Interviewer: The target is a carrier domain-containing protein from Streptomyces: MTAGPRAGELTEPYERRIAEIWTAALGVPVTTAGHDFFAGGGDSFQAALATAQVRREWGLEITVQLLIDHPVVGDFADRVAQFVEEQ

The starting binder is a nanobody, numbered sequentially along its chain: EVQLVESGGGLVQPGGSLRLSCAASGFTISDYIMSWVRQAPGKGLEWIGEITRVGITFYNPSLKSLVTISRDNSKNTLYLQMNSLRAEDTATYYCTADKGFYSFDIGGFDYWGQGTTVTVSS

Modelled complex:
């Protein structure tokens, strides 16, 4: 079960940077915090590419599972921020 | 020189099993997040799963019951066990490596193998 819908503008620094990473992986713009990676047309390999860039960006040991579990960009960004703080 | 060399592909009947290997040289696989990816003829790439540096595995939910990823650090080799194979599992299978931490590399996966082809046919 993923978190419920998230809408609105990209206002958090993690949200904005992760939206850029997802845009590069998907080849389409991610402009709202409610964008769902898979419902928006992303596939598993694009998810792996996006995850690899997130690992490099913040030095995290995350896997594609995190994106599968949190496919909405705002929710995903919240989890990334949490992992960065816990380092 | 860094290399990933996949092997173990071939022709297998539906319902059969196959174990693929990925021998790595030029780096230590336990320092990397290792993954398997496949591409069916005429289709895009599909992520199968990965194994973390500490040996924890994660899988594409659509494939989770069919595959097992493991590694043998003493042989610097990654494995993919596939069971109950179907015609739609016909693909070229690639292993990949990604550092994850303290990498100066620009985007994408750090290393890719050349692939090994699996054909599931009667």
């Amino acid at each position: 079960m993923t978190a419920g819908p998230r809408a609105g503008e990209l206002t958090e620094p993690y949200e904005r940077r992760i939206a850029e990473i997802w845009t590069a992986a998907l080849g389409v713009p991610v402009t709202t915090a409610g964008h769902d990676f898979f419902a928006g047309g992303g596939d598993s390999f694009q998810a792996a590419l996006a995850t690899a860039q997130v690992r490099r960006e913040w030095g995290l040991e995350i896997t594609v599972q995190l994106l599968i579990d949190h496919p909405v960009v705002g929710d995903f960004a919240d989890r990334v921020a949490q992992f960065v703080e816990e380092q | 020189e860094v290399q990933l060399v996949e092997s173990g592909g071939g022709l297998v009947q539906p319902g059969g099993s196959l174990r693929l290997s990925c021998a790595a040289s030029g780096f230590t696989i336990s320092d990397y997040i290792m993954s398997w990816v496949r591409q069916a003829p005429g289709k895009g790439l599909e992520w199968i799963g990965e194994i973390t540096r500490v040996g924890i595995t994660f899988y594409n939910p659509s494939l989770k019951s069919l595959v097992t990823i493991s590694r043998d650090n003493s042989k610097n080799t990654l494995y993919l066990q596939m069971n109950s194979l179907r015609a739609e599992d016909t693909a070229t299978y690639y292993c990949t490596a990604d550092k994850g931490f303290y990498s100066f590399d620009i985007g994408g996966f750090d290393y890719w193998g050349q692939g090994t082809t699996v054909t599931v046919s009667s």

All structures and binding effects here are computational predictions, not experimental measurements.

Do Asp98→Glu and Gly108→His, both in the binder's CDR3, hurt binding?

Designer: Yes, they are predicted to hurt it, so the starting binder remains the parent sequence, the best design so far. Its Asp98 forms salt bridges with target Arg55 and Arg56, and its Gly108 backbone hydrogen-bonds to the same Arg56. The variant has no reliable modelled pose. A longer acid may misplace the charge, or histidine may crowd the loop.

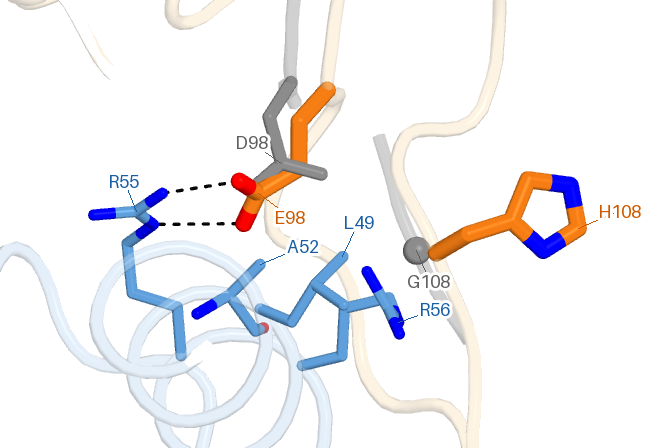
Asp98→Glu and Gly108→His near target Arg55 and Arg56, with old side chains in gray, new ones in orange and target residues in blue. The close-ups each come from a single predicted structure, whose polar contacts are dashed; the text follows the consensus of the predictions, so the two can differ.

Interviewer: How would you tag the design with Tyr59→His in CDR2 and Phe101→Tyr in CDR3: better, worse or tie?

Designer: A predicted tie, so neither change is kept. Binder residue 59 only grazes target Gln65, whether it is tyrosine or histidine. Binder Phe101 rests against the target loop of Gly59, Leu60 and Glu61, whereas tyrosine just brushes target Arg55, Arg56 and Gly59. That suggests the phenylalanine's packing is dispensable.

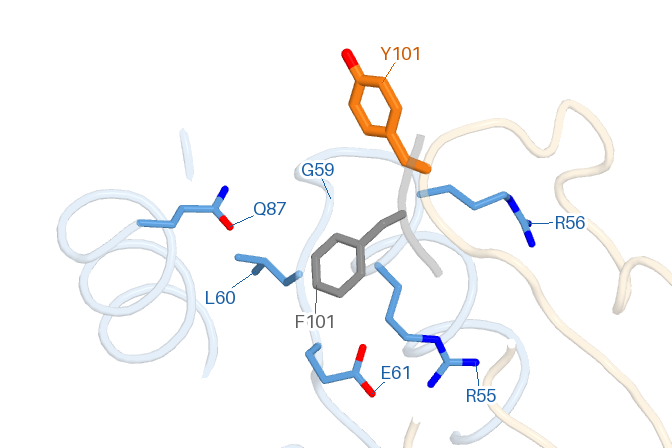
Phe101→Tyr beside target Arg55, Arg56 and the loop from Gly59 to Glu61.

Interviewer: What consequence do Ile33→Val in CDR1 and Glu50→Ser in CDR2 have for binding?

Designer: Predicted binding becomes much weaker. In the parent sequence, Ile33 lies against target Arg55, while Glu50 hydrogen-bonds to target Thr63 and the backbone of Val64. The variant cannot be placed with confidence. Both new side chains are shorter and may fall short of those partners, though their effects cannot be separated here.

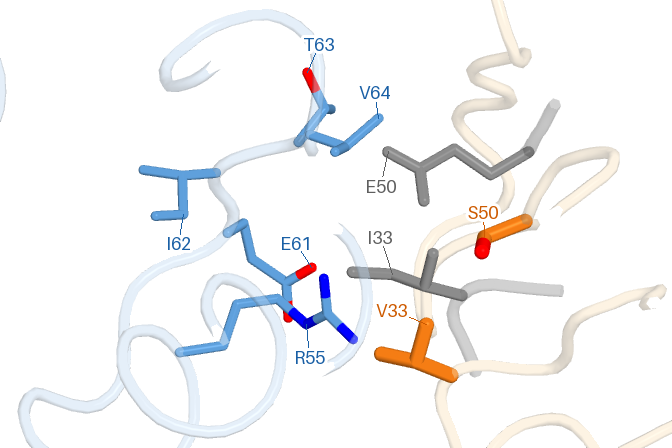
Ile33→Val and Glu50→Ser with target Arg55, Thr63 and Val64.

Interviewer: Does pairing Phe58→Trp in CDR2 with Gly107→Asn in CDR3 hurt binding?

Designer: Yes, computed binding suffers. Binder Phe58 sits against target Thr63 and Gln65, and binder Gly107 lightly touches target Gln53 and Arg56. No dependable pose emerges after the changes, so it is only an inference that the larger ring or the added side chain fits poorly.

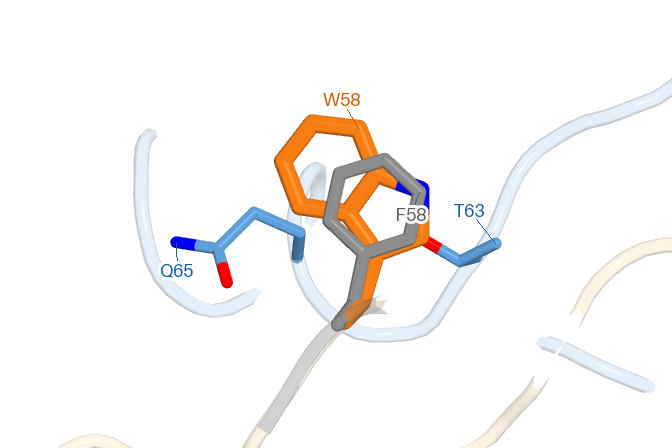
Phe58→Trp next to target Thr63 and Gln65.

Interviewer: Better, worse or tie for Gly107→Asp with Gly108→Arg?

Designer: Far worse, by prediction. These CDR3 glycines lie by target Arg56, with the backbone of binder Gly108 hydrogen-bonding to it, and the variant's placement is uncertain. Glycine permits close approaches and backbone shapes that other residues resist, so charged side chains here may distort the loop.

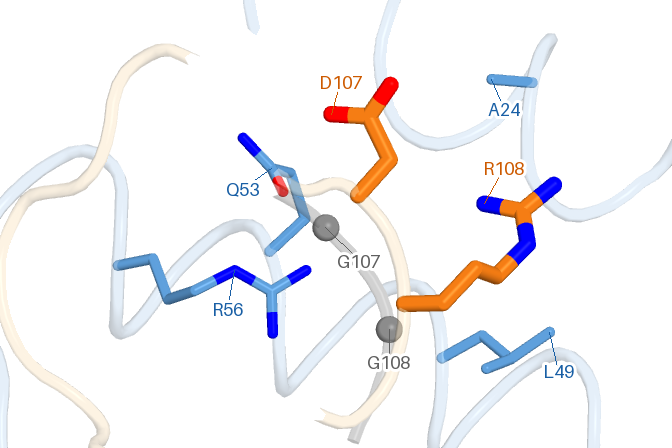
Gly107→Asp and Gly108→Arg near target Leu49, Gln53 and Arg56.

Interviewer: What do Phe101→Arg and Tyr102→Lys, also in CDR3, do to binding?

Designer: Predicted binding becomes stronger, and this design becomes the parent sequence. Arg101 gives up phenylalanine's packing on the target loop and only skims target Arg56. Lys102 settles against target Trp58 and Gly59, where tyrosine has no lasting contact, while binder Asp105 loses its backbone hydrogen bond to target Arg56. Lysine's long, flexible chain may supply useful packing, but the gain belongs to the pair.

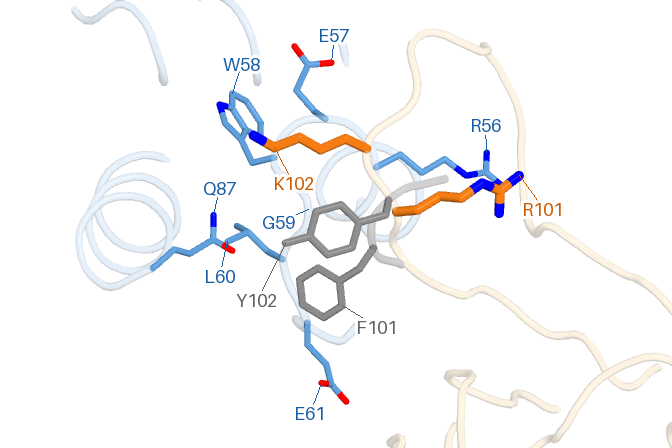
Phe101→Arg and Tyr102→Lys along the target stretch from Arg56 to Glu61.

Interviewer: Do Arg53→Tyr in CDR2 and Arg101→Tyr hurt binding?

Designer: Yes, they are expected to weaken it. Binder Arg53 holds target Glu61 through packing, a salt bridge and a backbone hydrogen bond, and tyrosine keeps only the packing. Binder residue 101 still grazes target Arg56. Elsewhere, binder Phe104 gains contact with target Gln53, and binder Lys102 leaves target Trp58. Losing the charge pair is a plausible cause, although it is not tested alone.

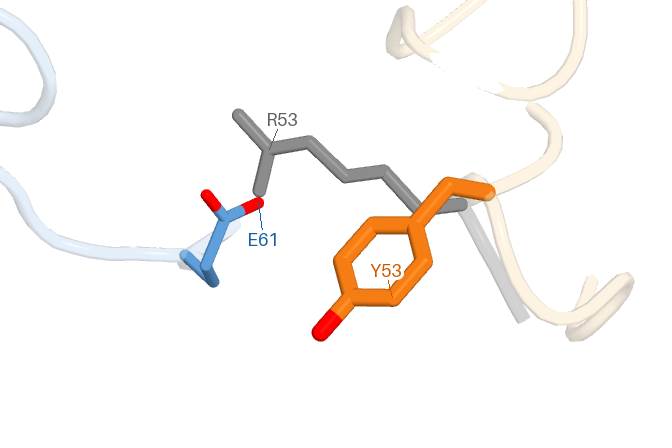
Arg53→Tyr beside target Glu61.

Interviewer: Which tag fits Phe109→Tyr in CDR3: better, worse or tie?

Designer: Tie, in the predictions, and phenylalanine stays. Binder Phe109 covers a hydrophobic helical patch made of target Phe45, Ala48 and Ala52, while tyrosine retains just the contact with Phe45. An aromatic ring against that residue may be enough, with the hydroxyl offering no evident advantage.

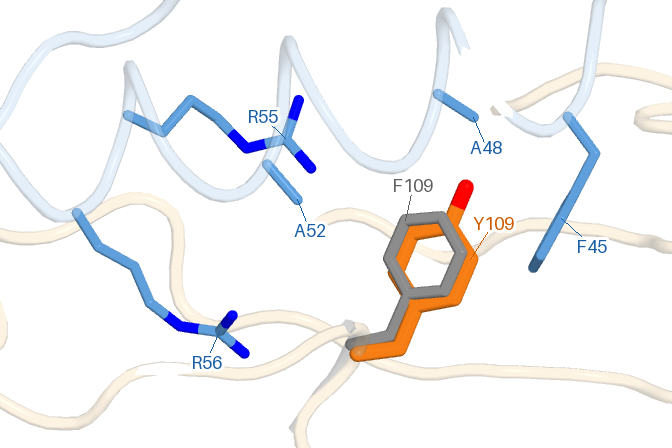
Phe109→Tyr with target Phe45, Ala48 and Ala52.

Interviewer: What follows for binding from Phe58→Gln and Lys102→Asp?

Designer: Modelled binding is essentially unchanged, so the parent sequence stands. Glutamine lies against target Thr63 and Gln65 as phenylalanine does, suggesting that this polar surface does not demand a ring. Asp102 loses lysine's contacts with target Trp58 and Gly59, while binder Glu50 gains a salt bridge to target Arg55. The loss and the gain may offset each other.

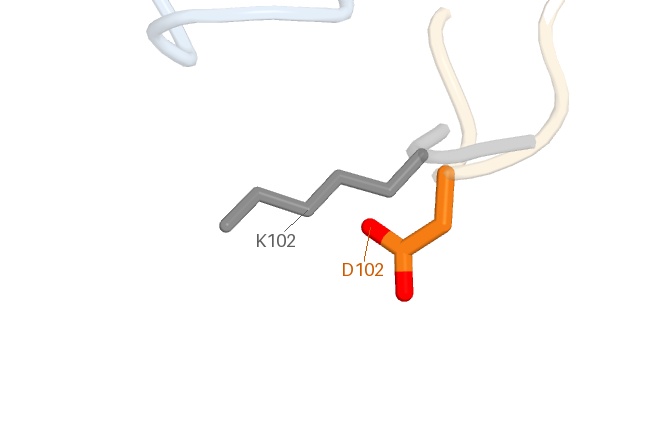
Lys102→Asp, with the old binder laid onto the new pose.

Interviewer: Is binding hurt by Glu50→Gln together with Gly108→Ala?

Designer: Yes, the predicted loss is large. In the parent sequence, Glu50 hydrogen-bonds to target Thr63 and the Val64 backbone, and the binder's Gly108 backbone bonds to target Arg56. The variant yields no trustworthy pose. Glutamine keeps the shape but removes the charge, and alanine adds only a methyl group, so at least one of these sites seems very exacting.

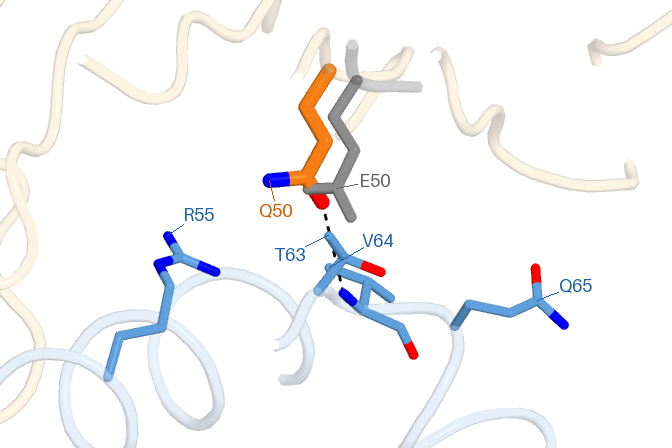
Glu50→Gln near target Arg55, Thr63, Val64 and Gln65.

Interviewer: Is Glu50→Tyr with Asp110→Glu in CDR3 better, worse or a tie?

Designer: Much worse, as computed. The changes affect binder Glu50's hydrogen bonds to target Thr63 and Val64, and binder Asp110's salt bridge to target Arg56. The new contacts are too uncertain to describe. A bulky ring probably substitutes poorly for a carboxylate, and the longer acid may also disturb the salt bridge.

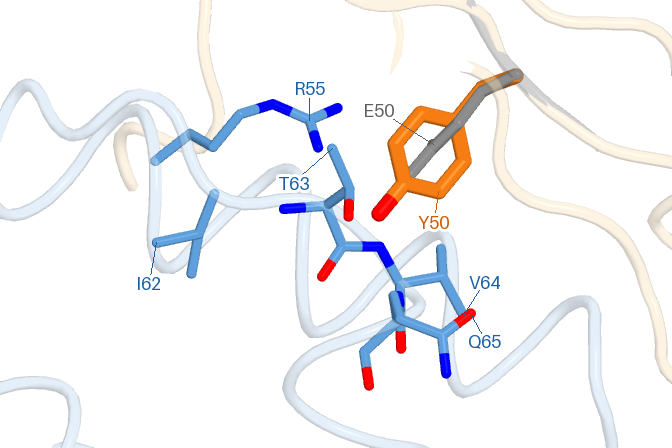
Glu50→Tyr near target Thr63 and Val64, with the variant laid onto the earlier design's pose.

Interviewer: And what happens when Glu50→Tyr comes with Asp98→Gln?

Designer: Predicted binding again becomes far weaker, with no convincing pose. Besides replacing the acid that faces target Thr63 and Val64, this design neutralizes binder Asp98, which pairs with target Arg55 and Arg56. Glutamine can hydrogen-bond but cannot form a salt bridge, so either change could contribute.

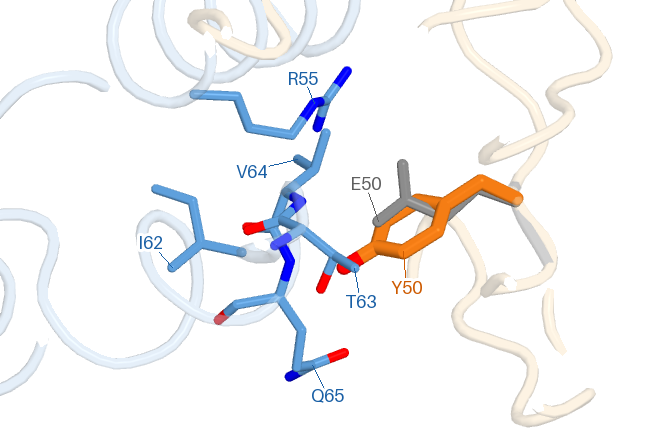
Glu50→Tyr overlaid on the earlier design's pose, with target Arg55, Thr63 and Val64.

Interviewer: Do the CDR3 changes Lys99→Arg and Arg101→Asp hurt binding?

Designer: No, they are predicted to help, and both enter the parent sequence. Binder residue 99 has no stable target contact before or after, and Asp101 drops arginine's light touch on target Arg56. That Arg56 now gains a backbone hydrogen bond from binder Lys102 and packing from binder Phe104, while Lys102 leaves target Trp58. Direct contacts at the changed sites do not explain the gain. The loop may rearrange, or benefit from less positive charge near the target's arginines.

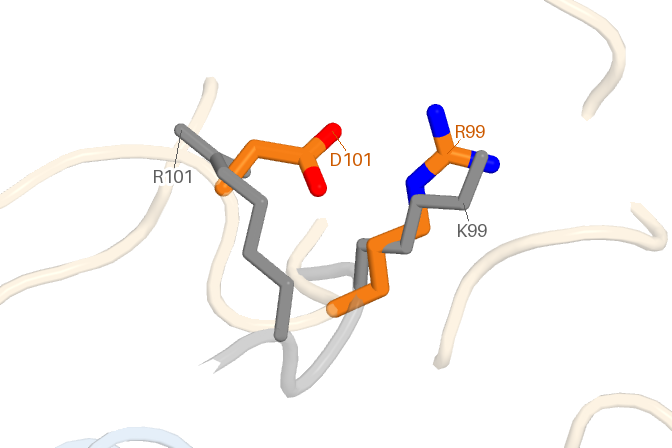
Lys99→Arg and Arg101→Asp, with the old binder superimposed on the new pose.

Interviewer: How do you tag Lys102→Gly with Gly107→Ile: better, worse or tie?

Designer: Worse, in predicted binding. The backbone hydrogen bond from binder residue 102 to target Arg56 fades to a glancing contact. Binder Gly107 brushes target Leu49 and Gln53, and isoleucine brushes only Leu49. Glycine at 102 may loosen the loop, while the added bulk at 107 finds little to rest on.

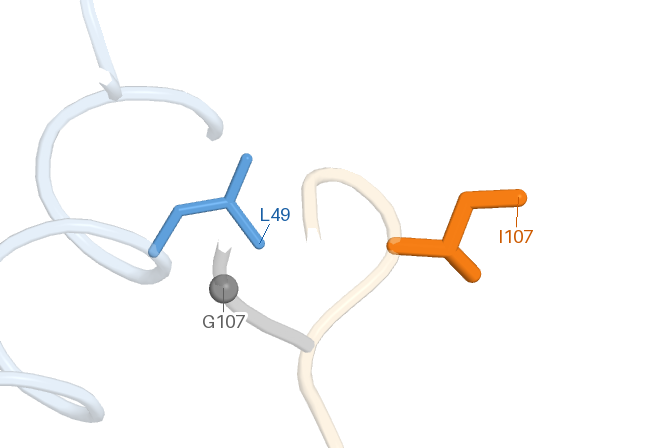
Gly107→Ile near target Leu49, with the old binder laid onto the new pose.

Interviewer: What consequence does Gly100→Ala in CDR3 have?

Designer: Binding is expected to become weaker. Binder Gly100 grazes target Arg56, whereas alanine makes no steady contact. That arginine also loses its hydrogen bond with the binder's Lys102 backbone and its packing with binder Phe104, although Lys102 now meets target Gly59. The methyl group seems to shift the loop without offering a contact of its own.

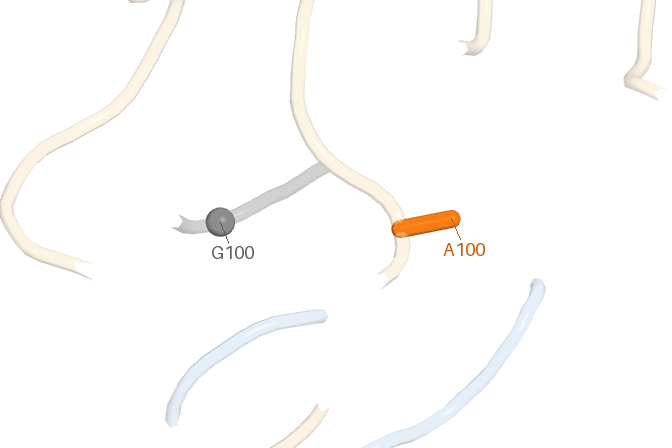
Gly100→Ala, with the old binder overlaid on the new pose.

Interviewer: Does Lys102→Phe on its own hurt binding?

Designer: Yes, severely, according to the prediction. Binder Lys102 makes a backbone hydrogen bond to target Arg56, but phenylalanine has no persistent contact. Over in CDR2, Glu50 loses its hydrogen bonds to target Thr63 and Val64, and the binder's framework Trp47 comes away from target Ile68. This suggests that a single loop change can alter how the whole binder sits.

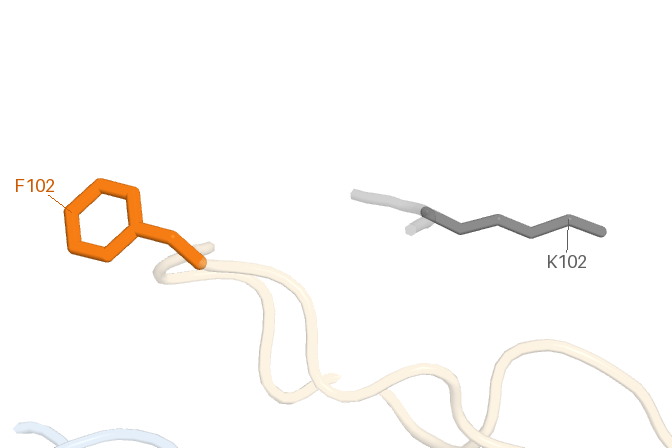
Lys102→Phe, with the old binder placed on the new pose.

Interviewer: Better, worse or tie for Gly100→Trp?

Designer: Better, as modelled, and this is the new parent sequence. Where glycine only skims target Arg56, tryptophan spreads across target Arg55, Gly59, Leu60 and Glu61. Binder Glu50 loses its hydrogen bond to target Thr63, and binder Lys102 and Phe104 lose their bond and packing with target Arg56. Alanine costs those same Arg56 contacts, but the broad indole ring apparently reaches enough surface to repay the loss.

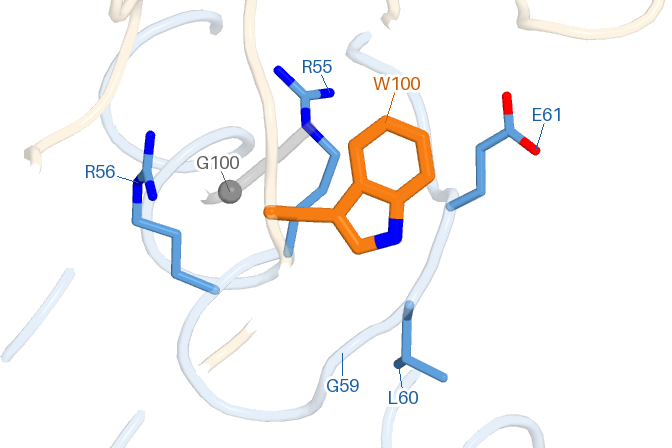
Gly100→Trp with target Arg55, Arg56, Gly59, Leu60 and Glu61.

Interviewer: What does Glu50→Ser do by itself?

Designer: Computed binding becomes much weaker. In this parent sequence, Glu50 lies against target Thr63 and Val64 and still hydrogen-bonds to the Val64 backbone. With serine, the binder has no well-defined placement. This isolates the importance of position 50, where serine is probably too short to reach the target backbone and also lacks the charge.

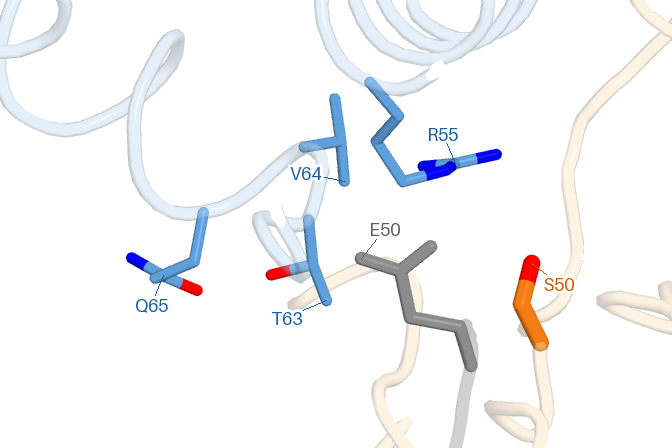
Glu50→Ser beside target Arg55, Thr63, Val64 and Gln65.

Interviewer: Does Asp98→Lys hurt binding?

Designer: Yes, predicted binding falls sharply. Binder Asp98 forms salt bridges with target Arg55 and Arg56, and the lysine variant gives no reliable pose. Reversing the charge probably turns attraction to those arginines into repulsion.

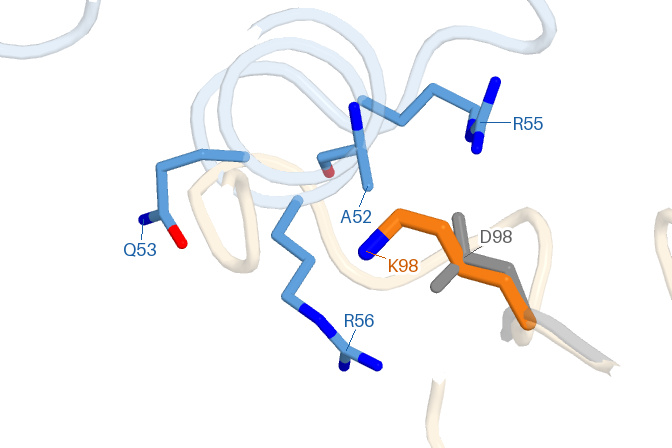
Asp98→Lys near target Arg55 and Arg56, with the variant laid onto the earlier design's pose.

Interviewer: Which design is best overall?

Designer: The one carrying Lys99→Arg, Gly100→Trp, Phe101→Asp and Tyr102→Lys relative to the start, all in CDR3. It is predicted to be far better than the starting binder, and its interface is modelled with confidence. Its sequence is: EVQLVESGGGLVQPGGSLRLSCAASGFTISDYIMSWVRQAPGKGLEWIGEITRVGITFYNPSLKSLVTISRDNSKNTLYLQMNSLRAEDTATYYCTADRWDKSFDIGGFDYWGQGTTVTVSS

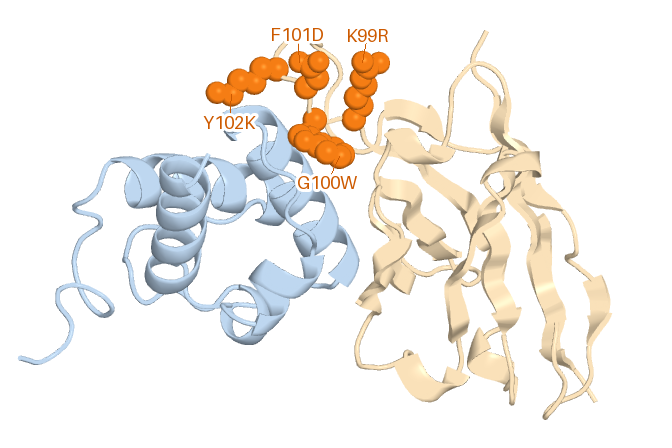
The whole final complex, with the target in pale blue, the binder in pale orange and side chains that differ from the start as orange spheres.

Interviewer: What does this target want from a binder?

Designer: The predictions favor aspartates at binder positions 98 and 110, facing the positive patch of target Arg55 and Arg56, with the CDR3 backbone also hydrogen-bonding to Arg56. In CDR2, they favor Glu50 reaching the backbone of target Val64 and, less certainly, Arg53 pairing with target Glu61. At binder position 100, they favor tryptophan, which is large enough to cover the neighboring target loop.

The modelled interface also has a hydrophobic center. Binder Val37, Leu45, Phe109 and Trp112 surround target Phe45, and binder Trp47 lies against target Ser44, Ala48 and Val64. Of these binder positions only 109 is varied, and it accepts tyrosine. Binder position 101 appears permissive, while the value of Lys102 seems to depend on its neighbors.

The predictions argue against serine at binder position 50, lysine at 98, alanine at 100 and phenylalanine at 102. Every design that replaces Glu50 fares far worse. They also favor leaving Gly107 and Gly108 alone, though that evidence comes only from paired changes.